The target is a DUF6591 domain-containing protein from Paratractidigestivibacter sp.

Target sequence: MWESDSLFKVSIESPRELTELTWPTVGPASVVPAPESTMGKTDVNTSDRYCVWIGNTPIKSYSAYVDKLMSAGFNVDYSRSEKWFKAKNAEGYDILAEYLGYDTMYIWVDVPEE

Starting antibody Fv, numbered sequentially along each chain: VH: EVKLLESGGGLVQPGGSLKLSCAASGFTFSTQWMNWVRQAPGKGLEWIGEIFPTIGFRNYTPSLKDKFIISRDNAKNTLYLQMIKVRSEDTALYYCVRVHRLKSSFESWGQGTLVTVSA VL: QAVVTQESALTTSPGETVTLTCRSSTGADPGLLRANWVQEKPDHLFTGLIGGTSNRIPGVPARFSGSLIGDKAALTITGAQTEDEAIYFCALNYDGVWVFGGGTKLTVL

All structures and outcomes here are computed predictions, so real binding may differ.

## VL 34 and 96

What do VL R34E and G96F do together? Predicted affinity rises, and both changes are kept. VL E34 stays against target W84 and adds a salt bridge to K86, which arginine's positive charge could not make. Where glycine had no steady contact, VL F96 meets target F8, K83, W84, E98 and L100. Either change could be responsible, and the pose also shifts.

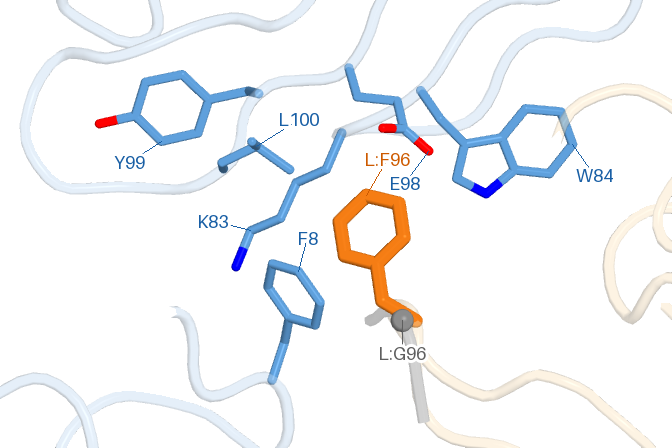
VL G96F, old residue gray and new orange, with target F8, W84 and L100 in blue. Throughout, dashed lines are the polar contacts of just the one model drawn; only those that persist from model to model count as bonds in the text.

## VH 31 and 33

How do VH T31N and W33H fare? The modelled interaction gets stronger, and both carry forward. VH N31 preserves threonine's contact with target V44 and backbone hydrogen bond to R49. VH H33 lies against target Y106 and W108 as tryptophan did, but also hydrogen-bonds to Y106, a plausible though unisolated source of the gain.

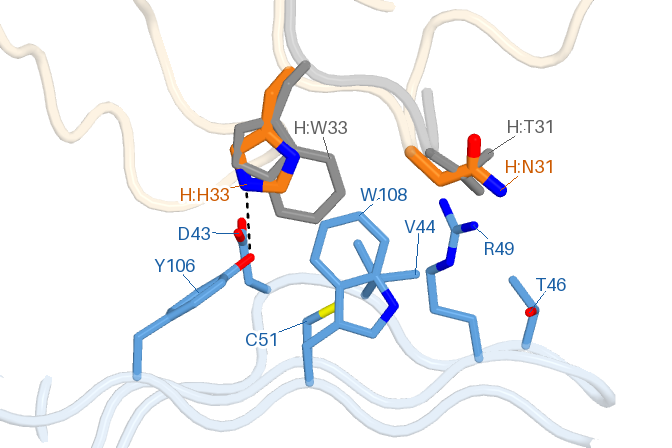
VH W33H and T31N with target V44, R49, Y106 and W108.

## VH 32 and 54

What follows from VH Q32Y and T54Q? Predicted affinity holds level, so neither is kept. Tyrosine, like the glutamine before it, only grazes target R49. VH Q54 retains its backbone hydrogen bond to target D43 but loses threonine's bond to that residue's backbone, which may be dispensable.

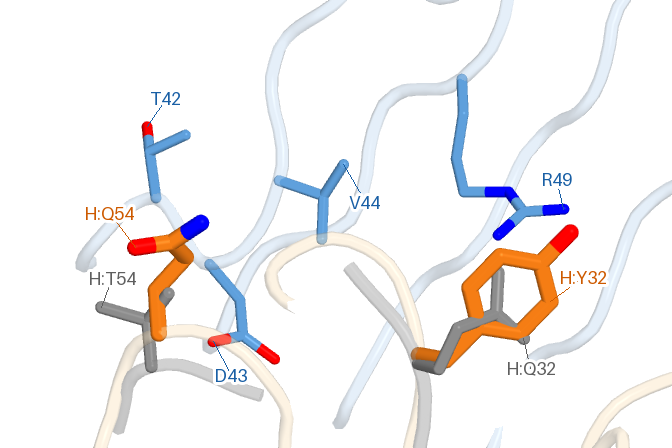
VH T54Q and Q32Y with target D43 and R49.

## VH 50 and 102

What about VH E50K with L102H? The design is far less likely to bind, by the model, and is dropped. Histidine keeps leucine's contacts, including target I95, L96 and W108, though VH H100 loses its packing against W108. VH 50 goes from brushing target F8 to no steady contact. The charge reversal or a polar ring on a hydrophobic patch could be responsible.

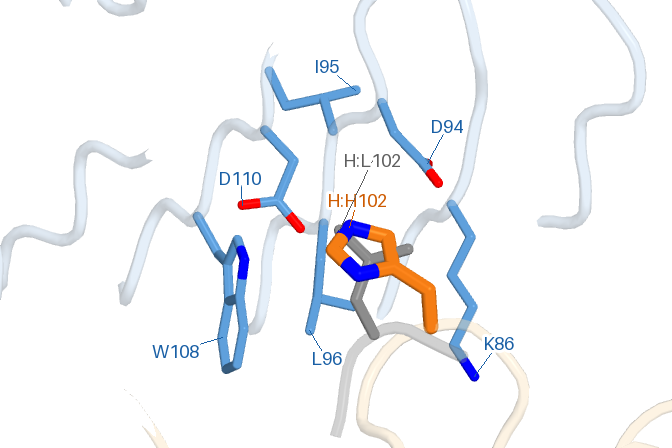
VH L102H with target K86, I95, L96 and W108.

## VH 53 and 102

Where do VH P53W and L102Y lead? Predicted affinity falls sharply, and both are discarded. Tryptophan trades target D43 for C51 and W108, while tyrosine abandons leucine's patch and touches only K86. The pose shifts, and VH H33 loses its bond to target Y106, suggesting that one or both rings are too bulky.

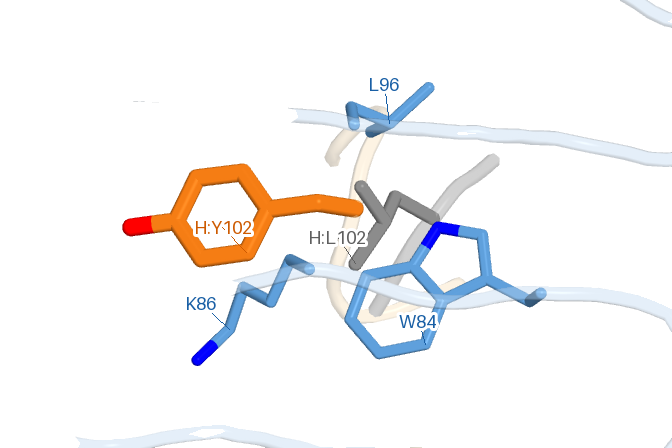
VH L102Y with target W84, K86 and L96, the old binder laid onto the new pose.

## VH 57

What does VH F57S do alone? It is predicted to boost binding and joins the best design so far. Phenylalanine touched target V10 and W53; serine keeps W53 and hydrogen-bonds to the backbone of E13. The pose shifts, bringing VH I55 against target P15 and T42. The gain may come from this reseating as well as the hydroxyl.

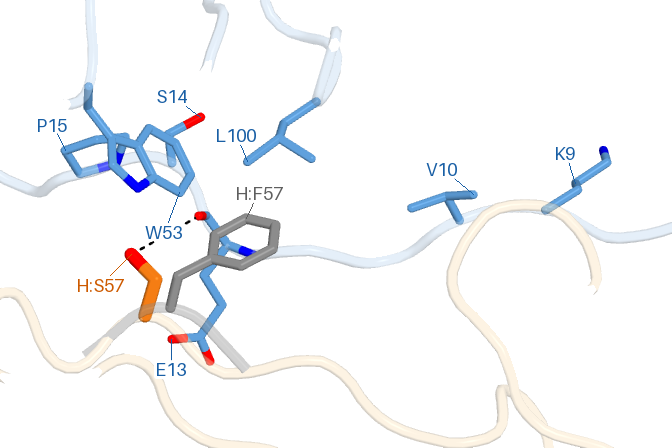
VH F57S with target V10, E13, P15 and W53.

## VH 52 and 53

How does the model treat VH F52D with P53A? Predicted binding is greatly diminished, and the pair is dropped. VH F52 had rested against target W53, L100 and Y106, and VH P53 against D43 and V44. The variant has no reliable placement. A charge facing hydrophobic residues, or the loss of proline's rigidity, could explain this.

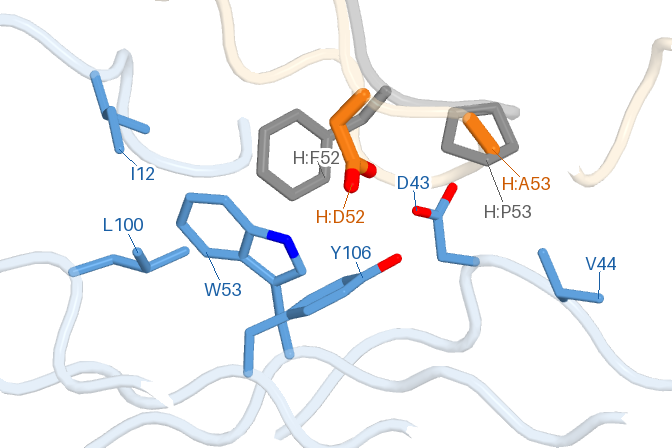
VH F52D and P53A, laid onto the earlier pose, with target V44, W53, L100 and Y106.

## VH 104

What is the effect of VH S104R? The modelled interaction is about as strong as before, so serine stays. Arginine exchanges a hydrogen bond to target K86 for a salt bridge to E98, while VH L102 loses its backbone bond to K86. These effects may cancel.

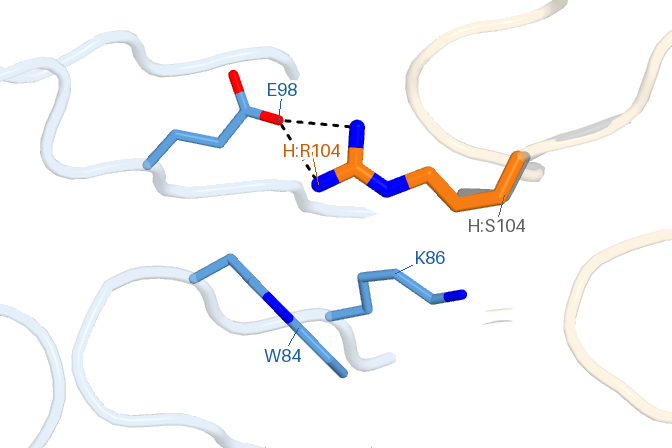
VH S104R with target K86 and E98.

## VL 94 and 96

What comes of VL Y94W and F96Y? Predicted affinity is little changed, and neither is adopted. VL 94 loses target F8. VL Y96 keeps target I12, K83 and L100, giving up V10, W84 and E98 while hydrogen-bonding to the backbones of K83 and Y99. Polar bonds seem to offset lost packing.

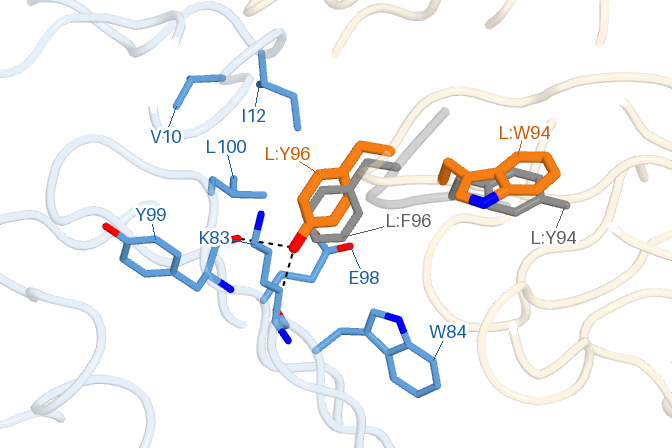
VL F96Y and Y94W with target I12, K83, Y99 and L100.

## VH 53

How does VH P53Y fare alone? The design becomes much less likely to bind, by the model, so proline remains. Proline sat against target D43 and V44; with tyrosine, the model cannot place the antibody confidently. This site probably needs proline's compactness, its hold on the loop, or both.

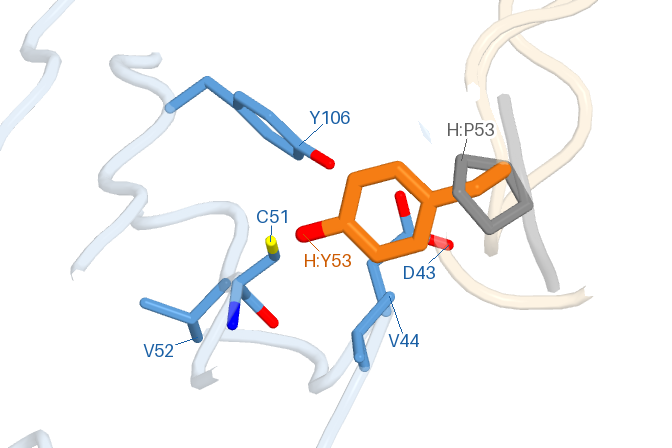
VH P53Y, laid onto the earlier pose, with target D43 and V44.

## VH 31 and 57

What happens with VH N31T and S57Y? Predicted binding stays about even, and neither is retained. Threonine keeps target V44 but loses R49. Tyrosine swaps serine's hold on target E13 for contact with I12 and L100, still touching W53. A large ring evidently can fit here, so size alone probably does not explain serine's advantage over phenylalanine.

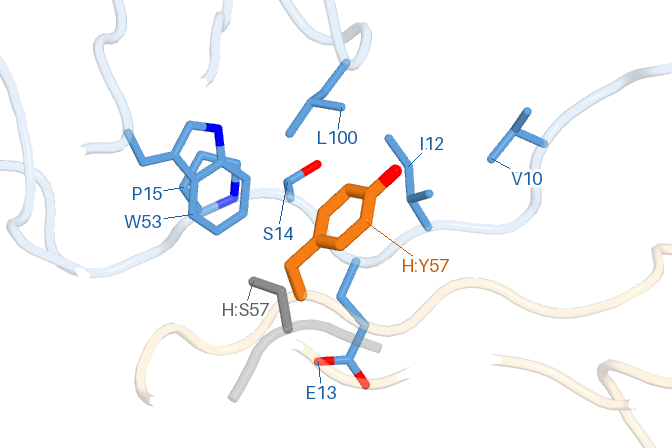
VH S57Y with target I12, E13, W53 and L100.

## VH 104 and VL 96

What results from VH S104G with VL F96L? Predicted affinity is essentially unchanged, and the best design so far stands. Glycine loses the hydrogen bond to target K86, and leucine keeps only I12 and L100 of phenylalanine's partners. Those hydrophobic contacts may be the useful ones, with no ring required.

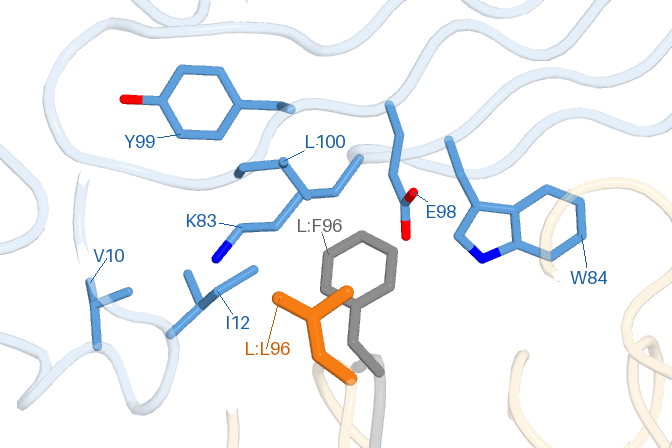
VL F96L with target I12, W84 and L100.

## VL 34

What does VL E34D do? The design is about as likely to bind, by the model, so glutamate stays. The shorter aspartate loses target W84 but preserves the salt bridge to K86, suggesting that charge matters more than length.

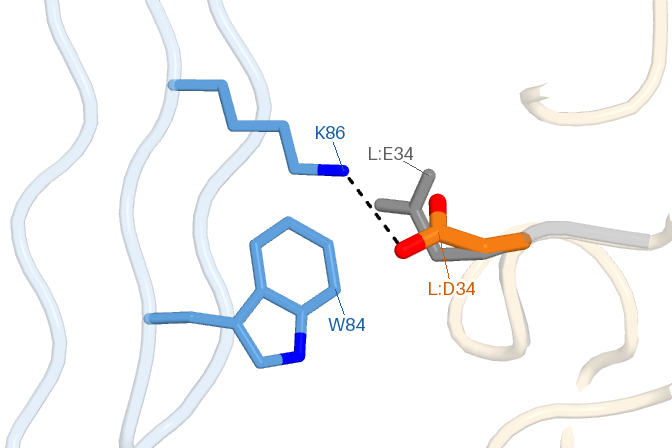
VL E34D with target W84 and K86.

## VL 95 and 96

How do VL D95F and F96W compare? The modelled interaction holds steady, and both are set aside. VL 95, previously at the fringe of the contact, now lies against target K83 and W84. Tryptophan loses V10 and W84 but keeps I12 and L100 among its target partners. Extra aromatic surface seems to add nothing.

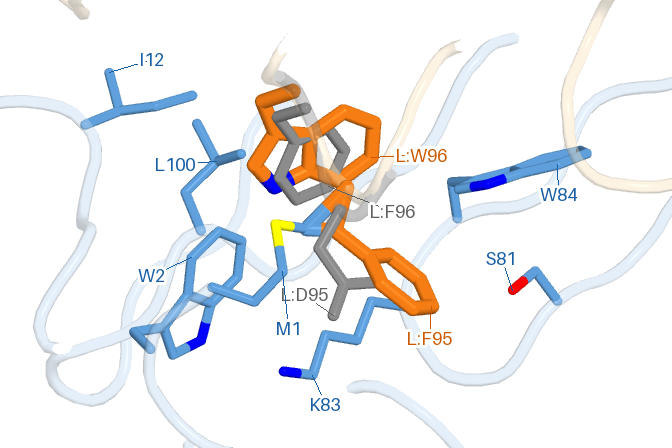
VL F96W and D95F with target I12, K83, W84 and L100.

## VH 31 and 32

What about VH N31V with Q32E? Predicted affinity stays level, and neither carries forward. Valine keeps target V44 and the bond to R49, which uses the binder's backbone. Glutamate turns a glancing contact with target R49 into a salt bridge, perhaps offset by VH T54 losing a hydrogen bond to D43.

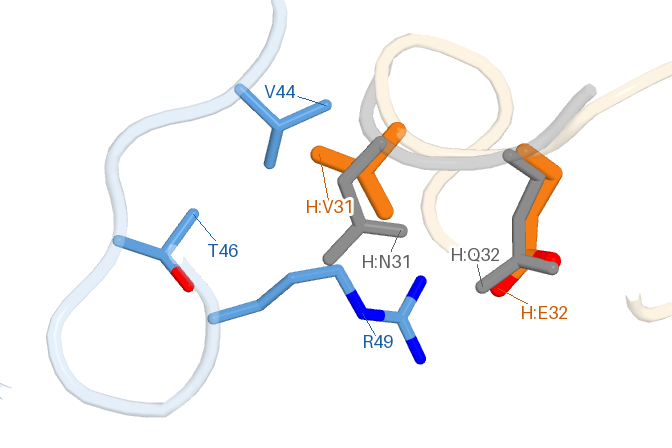
VH N31V and Q32E with target V44 and R49.

## VL 95

What follows from VL D95E? Predicted binding is much the same, so aspartate remains. Where aspartate only skimmed the target, glutamate reaches W2 and forms a salt bridge with K83. It also approaches target E82, whose like charge may cancel the benefit.

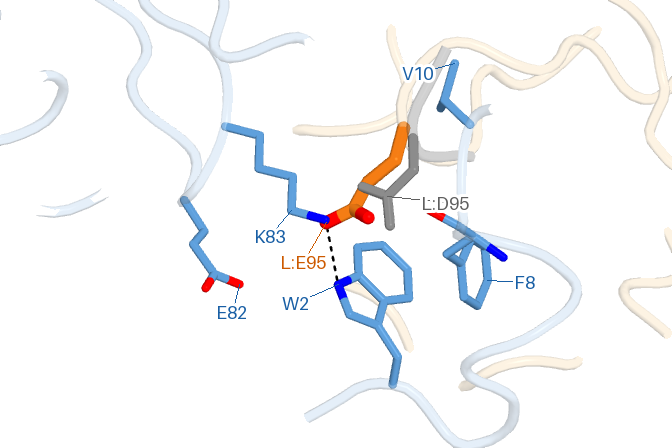
VL D95E with target W2, E82 and K83.

## VH 52

What does VH F52L do alone? The modelled interaction gets far weaker, and phenylalanine stays. Leucine still touches target W53 and Y106 but misses L100, and VH H33 loses its hydrogen bond to Y106. Hydrophobicity alone appears insufficient; the broad ring may both fill this site and support its neighbors.

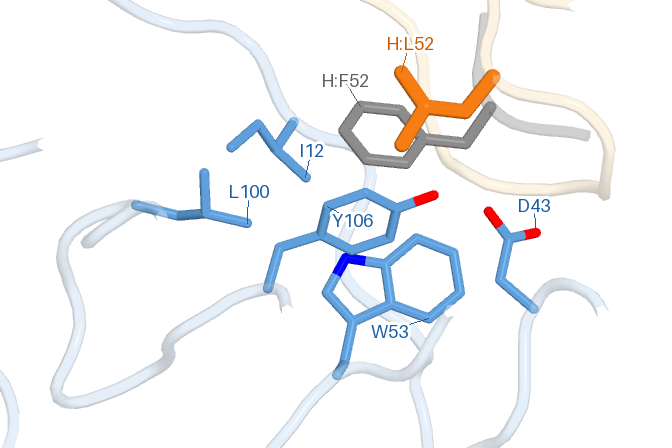
VH F52L with target W53, L100 and Y106.

## The resulting antibody

The best design overall carries VH T31N, W33H and F57S with VL R34E and G96F. Its predicted affinity is far above the start's, and its interface is modelled with confidence.

Final sequence: VH: EVKLLESGGGLVQPGGSLKLSCAASGFTFSNQHMNWVRQAPGKGLEWIGEIFPTIGSRNYTPSLKDKFIISRDNAKNTLYLQMIKVRSEDTALYYCVRVHRLKSSFESWGQGTLVTVSA VL: QAVVTQESALTTSPGETVTLTCRSSTGADPGLLEANWVQEKPDHLFTGLIGGTSNRIPGVPARFSGSLIGDKAALTITGAQTEDEAIYFCALNYDFVWVFGGGTKLTVL

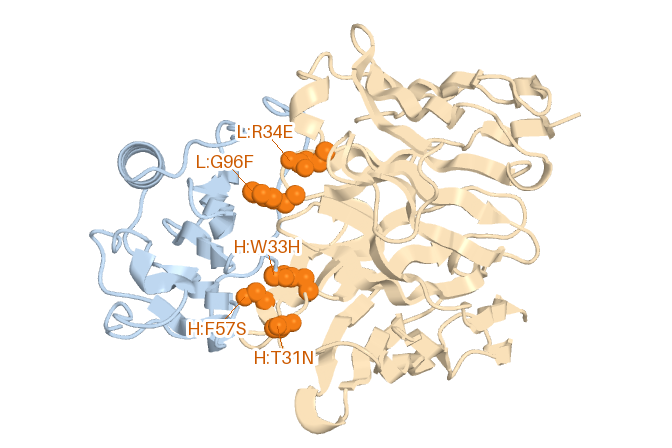
The final complex, target pale blue and binder pale orange, with side chains that differ from the start as orange spheres.

## What this target wants

The predictions favor phenylalanine at VH 52, against target W53, L100 and Y106, and proline at VH 53, beside D43 and V44. Avoid leucine at the former and tyrosine at the latter. They also favor retaining VH E50 and the hydrophobic VH L102, which covers target I95, L96 and W108, although these were only changed in pairs. VH R101 and K103 supply modelled salt bridges to target E98 and E113 but were never varied.

Serine at VH 57, bonding to target E13, is favored over phenylalanine, with tyrosine a possible alternative. Evidence from paired changes supports histidine at VH 33 for target Y106, an acid at VL 34 for K86, and a sizable hydrophobic or aromatic side chain at VL 96 for I12 and L100. VH 31, 32, 54 and 104 and VL 94 and 95 appear tolerant, and extra salt bridges from VH 32, VH 104 or VL 95 bring no clear predicted gain.